# Editing a minibinder against a Nocardioides methyltransferase-type protein

The target was a Nocardioides protein containing the DNA-binding domain of a methylated-DNA-[protein]-cysteine S-methyltransferase. The binder had 83 residues.

Target sequence: MPTDTVPNLARQAEQILVAIARESVDPITYGELAERLTPEGQRAVPARQIGKVIVEMRDRRGTWSWTPFLTAWVVNADTGEPGEGYFVNGVGDAAAVRAKTHERLVGGIYEA

Starting binder: SKEREELRKRIKSIIEKLKVKAKEEGSSEEVFKALDGIEKIAIEFNFNLQDVKDMLEIAKKSGKISKKLLKYAIKLLEEPDNQ

Backbone model:
């Protein structure tokens, strides 16, 4: 599969997270994202690569201006909160980010 | 581009005015940190004025800035650009 690079996985993650965010304010775990990024019958995407994928998705500026806030949807199963290294801090808590982001997607605001 | 640079200047000006207002209100350091964060994110990700408004609303909902400060910010964001 030539699509296993971090940039390719980041594009897929964005598509997955936009679809989830459009339907719900409820987050998914690291493991759930890894499963959705893993093709059927292949080895799971390593945990260390998921962190790199999320950071790569966050830092892309040309797909959708609001994409960095999709990091609010990926949480640690133990805490229910996003990981420190990739969540866009300084604006507010993750639930408030998810609520606003869901509102924008329902309102049709998904263009770069 | 020139349009992006003018937008960034407008955003920085608005954030500076909010900091002045927050200082007059005796706001905690946490408020200034939130305003700095919003500015940095907006510039890094090339956000427009609607994006900045939404970030300020997130900050208010999270208890990071007051309702009064948010209302002042919305007034500034709705002013015509007259650089």
């Amino acid at each position: 599969m030539p699509t296993d690079t971090v940039p390719n996985l980041a594009r897929q993650a964005e598509q997955i997270l936009v679809a989830i965010a459009r339907e719900s304010v409820d987050p998914i775990t690291y493991g759930e994202l890894a499963e959705r990024l893993t093709p059927e019958g292949q080895r799971a995407v390593p945990a260390r690569q998921i962190g790199k994928v999320i950071v790569e998705m966050r830092d892309r500026r040309g797909t959708w201006s609001w994409t960095p806030f999709l990091t609010a949807w990926v949480v640690n199963a133990d805490t229910g909160e996003p990981g420190e290294g990739y969540f866009v801090n300084g604006v507010g808590d993750a639930a408030a980010v998810r609520a606003k982001t869901h509102e924008r997607l329902v309102g049709g605001i998904y263009e770069a | 581009s020139k349009e992006r640079e003018e937008l960034r200047k407008r955003i920085k000006s608005i954030i500076e005015k909010l900091k002045v207002k927050a200082k007059e209100e005796g706001s905690s350091e946490e408020v200034f940190k939130a305003l700095d964060g919003i500015e940095k994110i907006a510039i890094e990700f090339n956000f427009n004025l609607q994006d900045v408004k939404d970030m300020l609303e997130i900050a208010k909902k999270s208890g990071k800035i007051s309702k009064k400060l948010l209302k002042y910010a919305i007034k500034l964001l709705e002013e015509p650009d007259n650089q």

The target site combined hydrophobic residues (W66, P68, F69, F87, V91) with charged ones, including D59, R61, K100 and R104. All structures and outcomes here were computed rather than measured, and real binding may differ. Each round edited the incumbent, the best design so far, and was compared with it.

## Round 1: E44->K

The edit E44->K, in binder helix 2, ranked better and was carried forward. The glutamate had made a backbone hydrogen bond with target R61 but lay near the like charge of target D59. The lysine only grazed R61, and binder F45 lost contact with target R58, so the gain probably came from relieving repulsion.

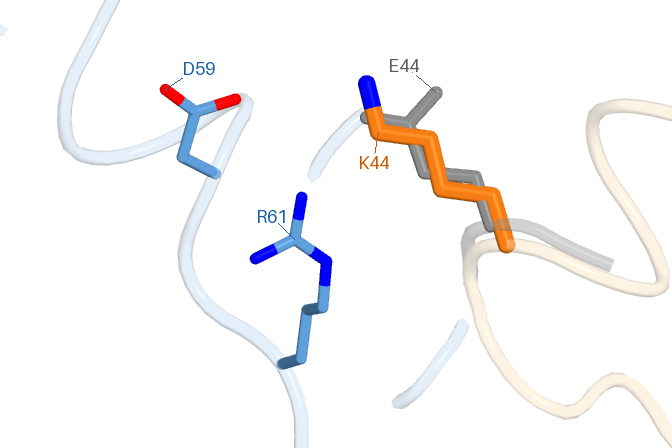
E44->K beside target D59 and R61, with the old side chain gray, the new one orange and target residues blue. Dashes in these pictures mark polar contacts in a single prediction; the discussion ignores those that don't recur across predictions.

## Round 2: A59->R

A59->R, in binder helix 3, was far inferior by the score. The alanine had just brushed target V91, and the variant could not be placed reliably. A long, charged side chain may not have fitted so near that target loop.

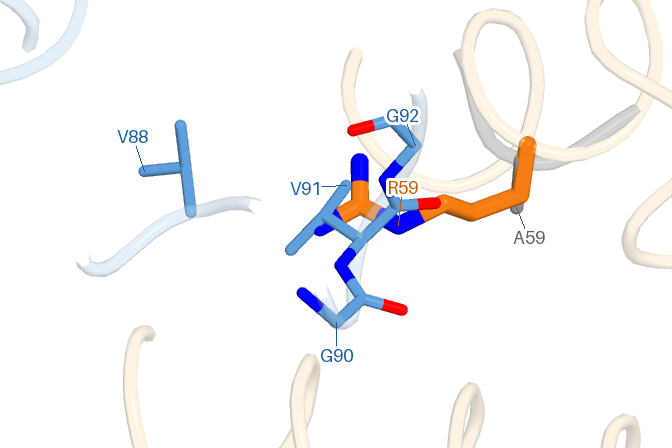
A59->R, overlaid on the incumbent's pose, with target V88 and G90 to G92.

## Round 3: F47->K

In the loop between binder helices 2 and 3, F47->K was predicted to be strongly deleterious. The phenylalanine had rested against target S65, W66 and F69; with lysine, no dependable binding mode emerged. This aromatic patch probably suited a ring better than a charge.

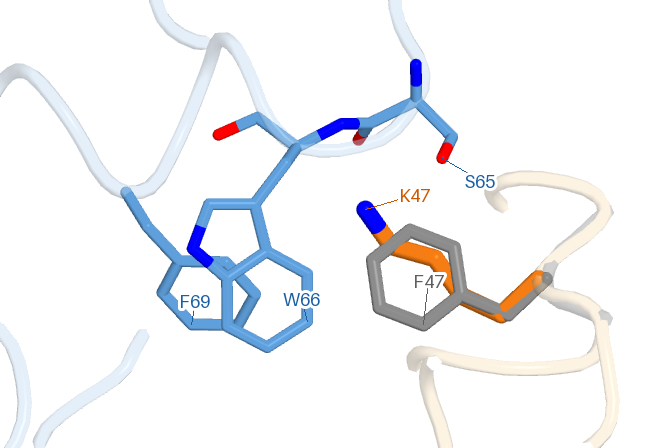
F47->K, overlaid on the incumbent's pose, with target S65, W66 and F69.

## Round 4: K44->Y/F47->Q

The pair K44->Y/F47->Q ranked far worse, and its modelled position was uncertain. It replaced both the binder lysine skimming target R61 and the ring lying against target W66 and F69. Losing F47 could have been enough, as in round 3, but the tyrosine's share was unknown.

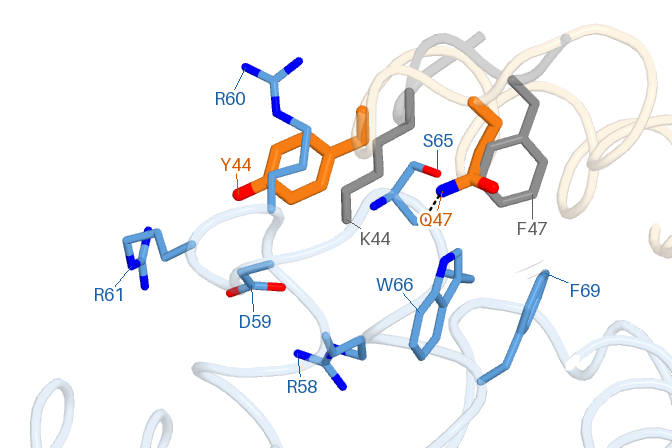
K44->Y/F47->Q with target R58 to R61, S65, W66 and F69.

## Round 5: A34->Q/Q50->R

With A34->Q/Q50->R, the design was expected to be a stronger binder and became the incumbent. In binder helix 2, A34 had scarcely reached target G90, whereas glutamine lay against target V91 and hydrogen-bonded to the G92 backbone. In helix 3, Q50 had grazed target R104, whereas arginine met target I109 and formed a salt bridge with E111.

Binder K44 also gained a salt bridge with target D59, which binder F45 now touched too. The longer side chains apparently extended the interface, although neither could be credited alone.

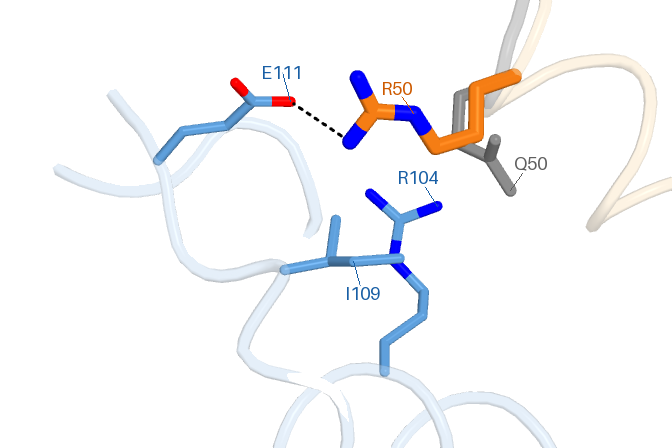
Q50->R with target R104, I109 and E111.

## Round 6: K61->M

K61->M, in binder helix 3, was predicted to be neutral and was not kept. The lysine had lain against target A96 and A99, while methionine retained only A96. Binder F45 also lost a backbone hydrogen bond with target R61. The lysine's aliphatic stem, which methionine resembles, may have mattered more than its charge.

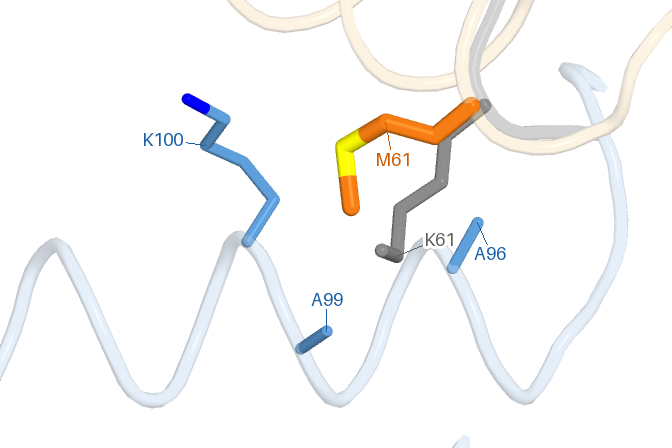
K61->M with target A96, A99 and K100.

## Round 7: D51->F/D54->Y

D51->F/D54->Y was predicted to destabilize the complex severely, leaving no credible arrangement. Both binder aspartates, in helix 3, had touched target W66 and formed salt bridges with R104, and D54 also paired with target K100. Aromatic rings could not supply that charge complementarity, a likely cause.

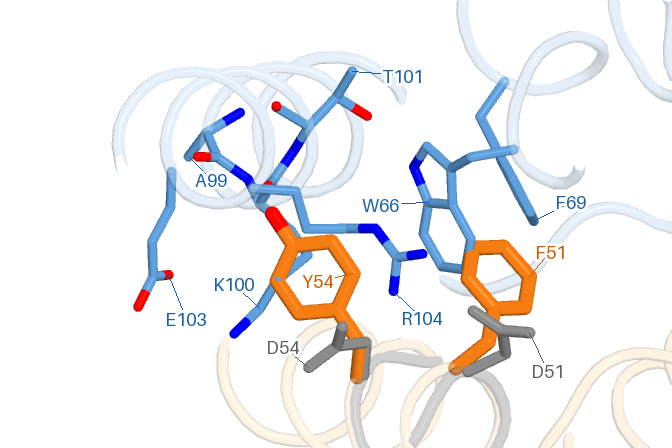
D51->F/D54->Y, overlaid on the incumbent's pose, with target W66, F69, K100 and R104.

## Round 8: F45->D

The design with F45->D, in binder helix 2, ranked worse. The phenylalanine had spanned target D59, R60, R61, P68 and F87, but aspartate held no lasting contact. The binder's K44 lost its salt bridge, its M55 left target V91, and its R50 came near the like charge of target R104. A broad ring apparently served this surface better than a small acid, despite the nearby arginines.

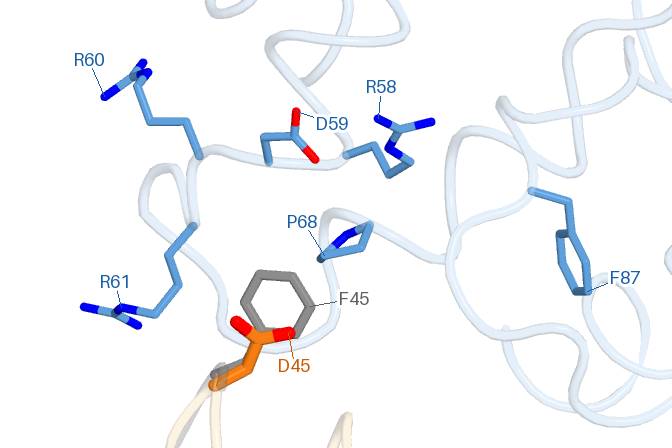
F45->D with target R58 to R61, P68 and F87.

## Round 9: D51->F

On its own, D51->F was far inferior by the score, with no trustworthy placement. Replacing the binder aspartate that touched target W66 and paired with R104 was therefore sufficient for a drop like that of round 7. Lost charge, added bulk or both may have been responsible.

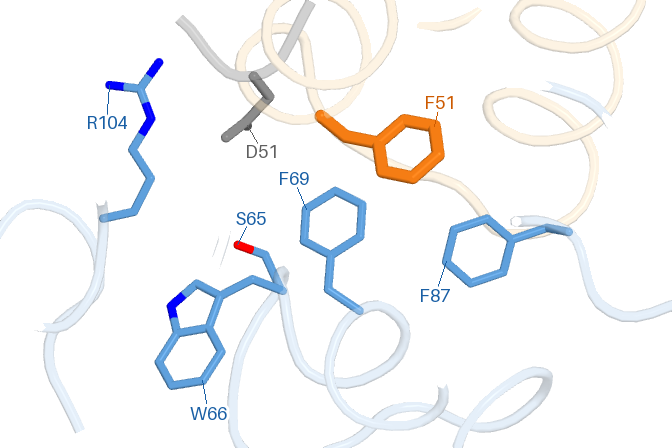
D51->F with target S65, W66, F69, F87 and R104.

## Round 10: Q34->W/K61->P

A much weaker binder was expected from Q34->W/K61->P. Tryptophan kept the contact with target V91 but not the hydrogen bond to G92. Proline gave up target A96 and A99 and may have distorted binder helix 3.

Binder I38 and I58 also left target V91, and binder F47 left target W66. New contacts from binder F45 to target R58 and binder D51 to target S65 evidently did not compensate.

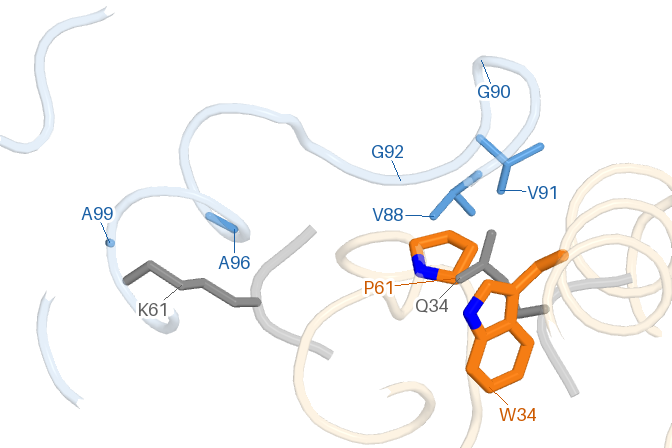
Q34->W/K61->P with target V91, G92, A96 and A99.

## Round 11: F45->I/I58->L

F45->I/I58->L ranked far worse, and the complex could not be modelled with confidence. Besides removing the binder ring beside target P68 and F87, it reshaped a helix 3 residue fitted among target W66, V91, A96, V97 and K100. Both replacements were hydrophobic, suggesting that shape mattered at one or both positions.

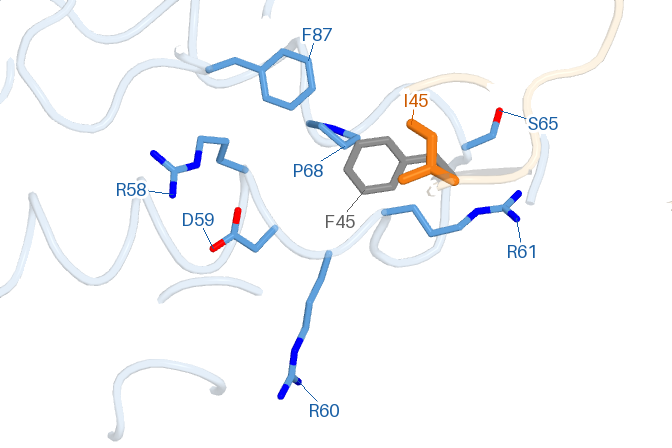
F45->I, overlaid on the incumbent's pose, with target R58 to R61, P68 and F87.

## Round 12: I38->L

The edit I38->L, in binder helix 2, was predicted to be highly deleterious. The isoleucine had rested on target V91, and its isomer gave no reliable docking. Branching may have mattered, but that contact did not explain so large an effect.

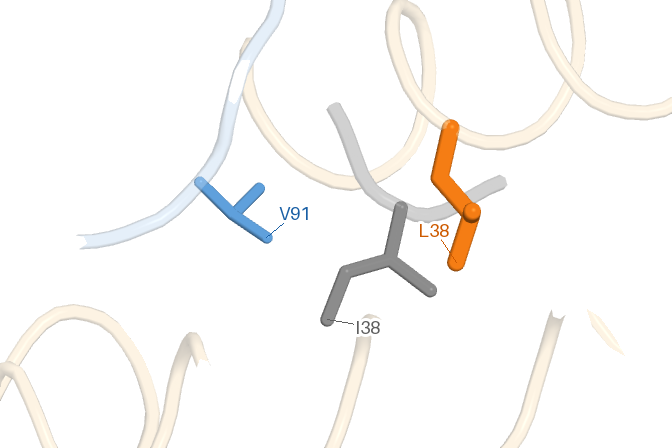
I38->L with target V91.

## Round 13: D51->L/E57->Q

By the score, D51->L/E57->Q was far inferior, and its binding mode was unresolved. The edits removed the helix 3 charges that paired binder D51 with target R104 and binder E57 with target K100. This fitted a need for acidic partners there, although E57 was not tested separately.

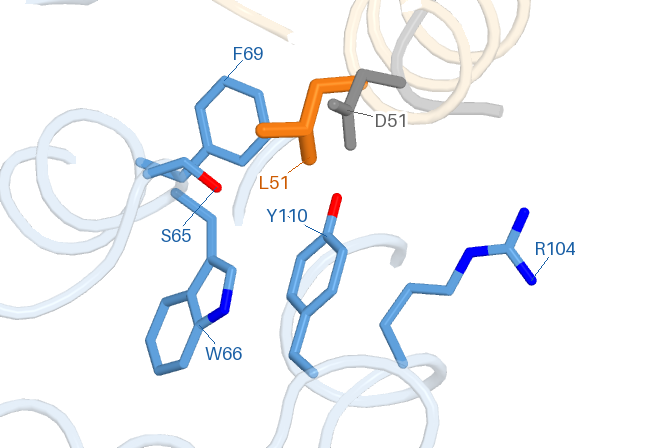
D51->L with target S65, W66, F69, R104 and Y110.

## Round 14: R50->G/A59->G

R50->G/A59->G was predicted to destabilize the complex greatly, and no convincing placement was found. It removed the binder arginine that reached target I109 and E111, and the alanine that now skimmed target G92. Two flexible glycines may also have loosened binder helix 3.

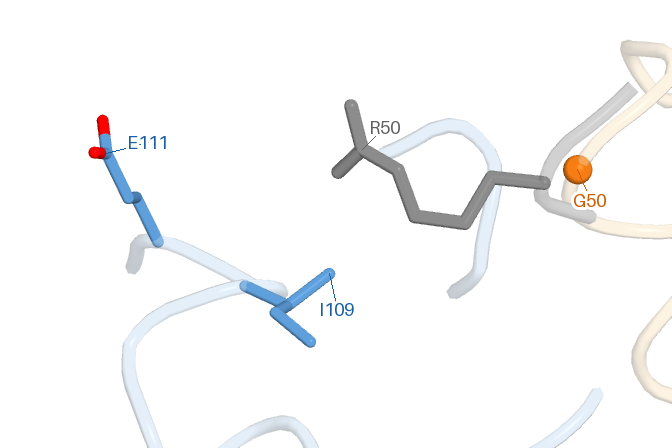
R50->G with target I109 and E111.

## Round 15: Q34->S/S62->Q

The variant Q34->S/S62->Q ranked far worse, with an uncertain orientation. Binder Q34 and S62 had hydrogen-bonded to the backbone of target G92 and D93, respectively. Both replacements remained polar, so serine may have been too short, glutamine too long, or both.

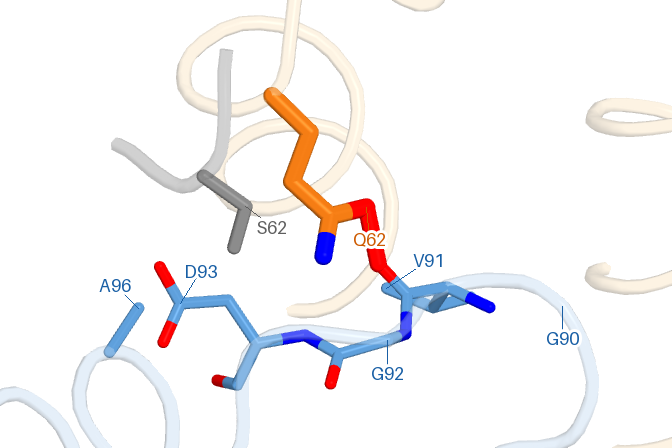
S62->Q with target G90 to D93 and A96.

## Round 16: F45->Y/D54->S

F45->Y/D54->S was expected to be a far weaker binder and yielded no dependable complex. Tyrosine added a hydroxyl to the binder ring beside target P68 and F87, while serine removed the charge paired with target K100 and R104. Either edit could have accounted for the drop.

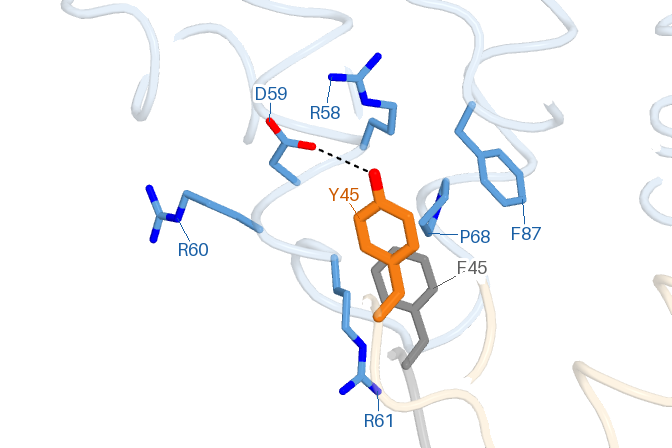
F45->Y with target R58 to R61, P68 and F87.

## The final design and what the target favored

The best design came from round 5 and carried A34->Q/E44->K/Q50->R. It ranked far better than the start, with a confidently predicted interface.

Final binder: SKEREELRKRIKSIIEKLKVKAKEEGSSEEVFKQLDGIEKIAIKFNFNLRDVKDMLEIAKKSGKISKKLLKYAIKLLEEPDNQ

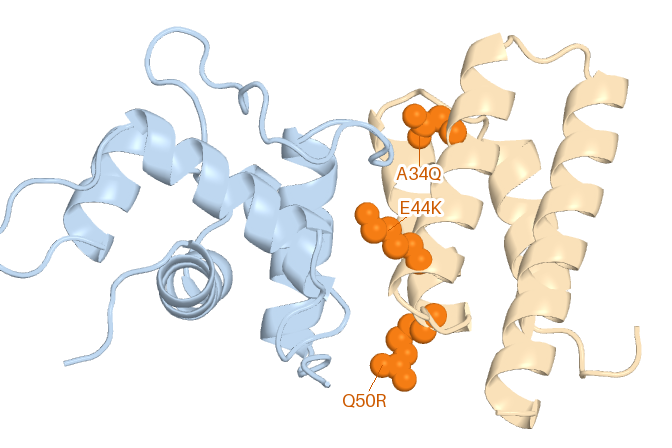
The final complex, with the target pale blue, the binder pale orange and side chains differing from the start as orange spheres.

The predictions favored a hydrophobic center: binder F45 against target P68 and F87, binder F47 against target W66 and F69, and binder I38, I41, M55 and I58 around target V91. Around it they favored complementary charges, with binder D51, D54 and E57 facing target K100 and R104, binder K44 facing target D59, and binder R50 facing target E111. Binder Q34 and S62 supplied hydrogen bonds to the target backbone at G92 and D93, while binder position 61 tolerated lysine or methionine.

The predictions disfavored charge at binder position 47, an acid at 44 or 45, hydrophobic replacements at 51, arginine at 59, and even leucine at 38. Glycine and proline in binder helix 3 also looked unfavorable, though they were tested only in paired edits.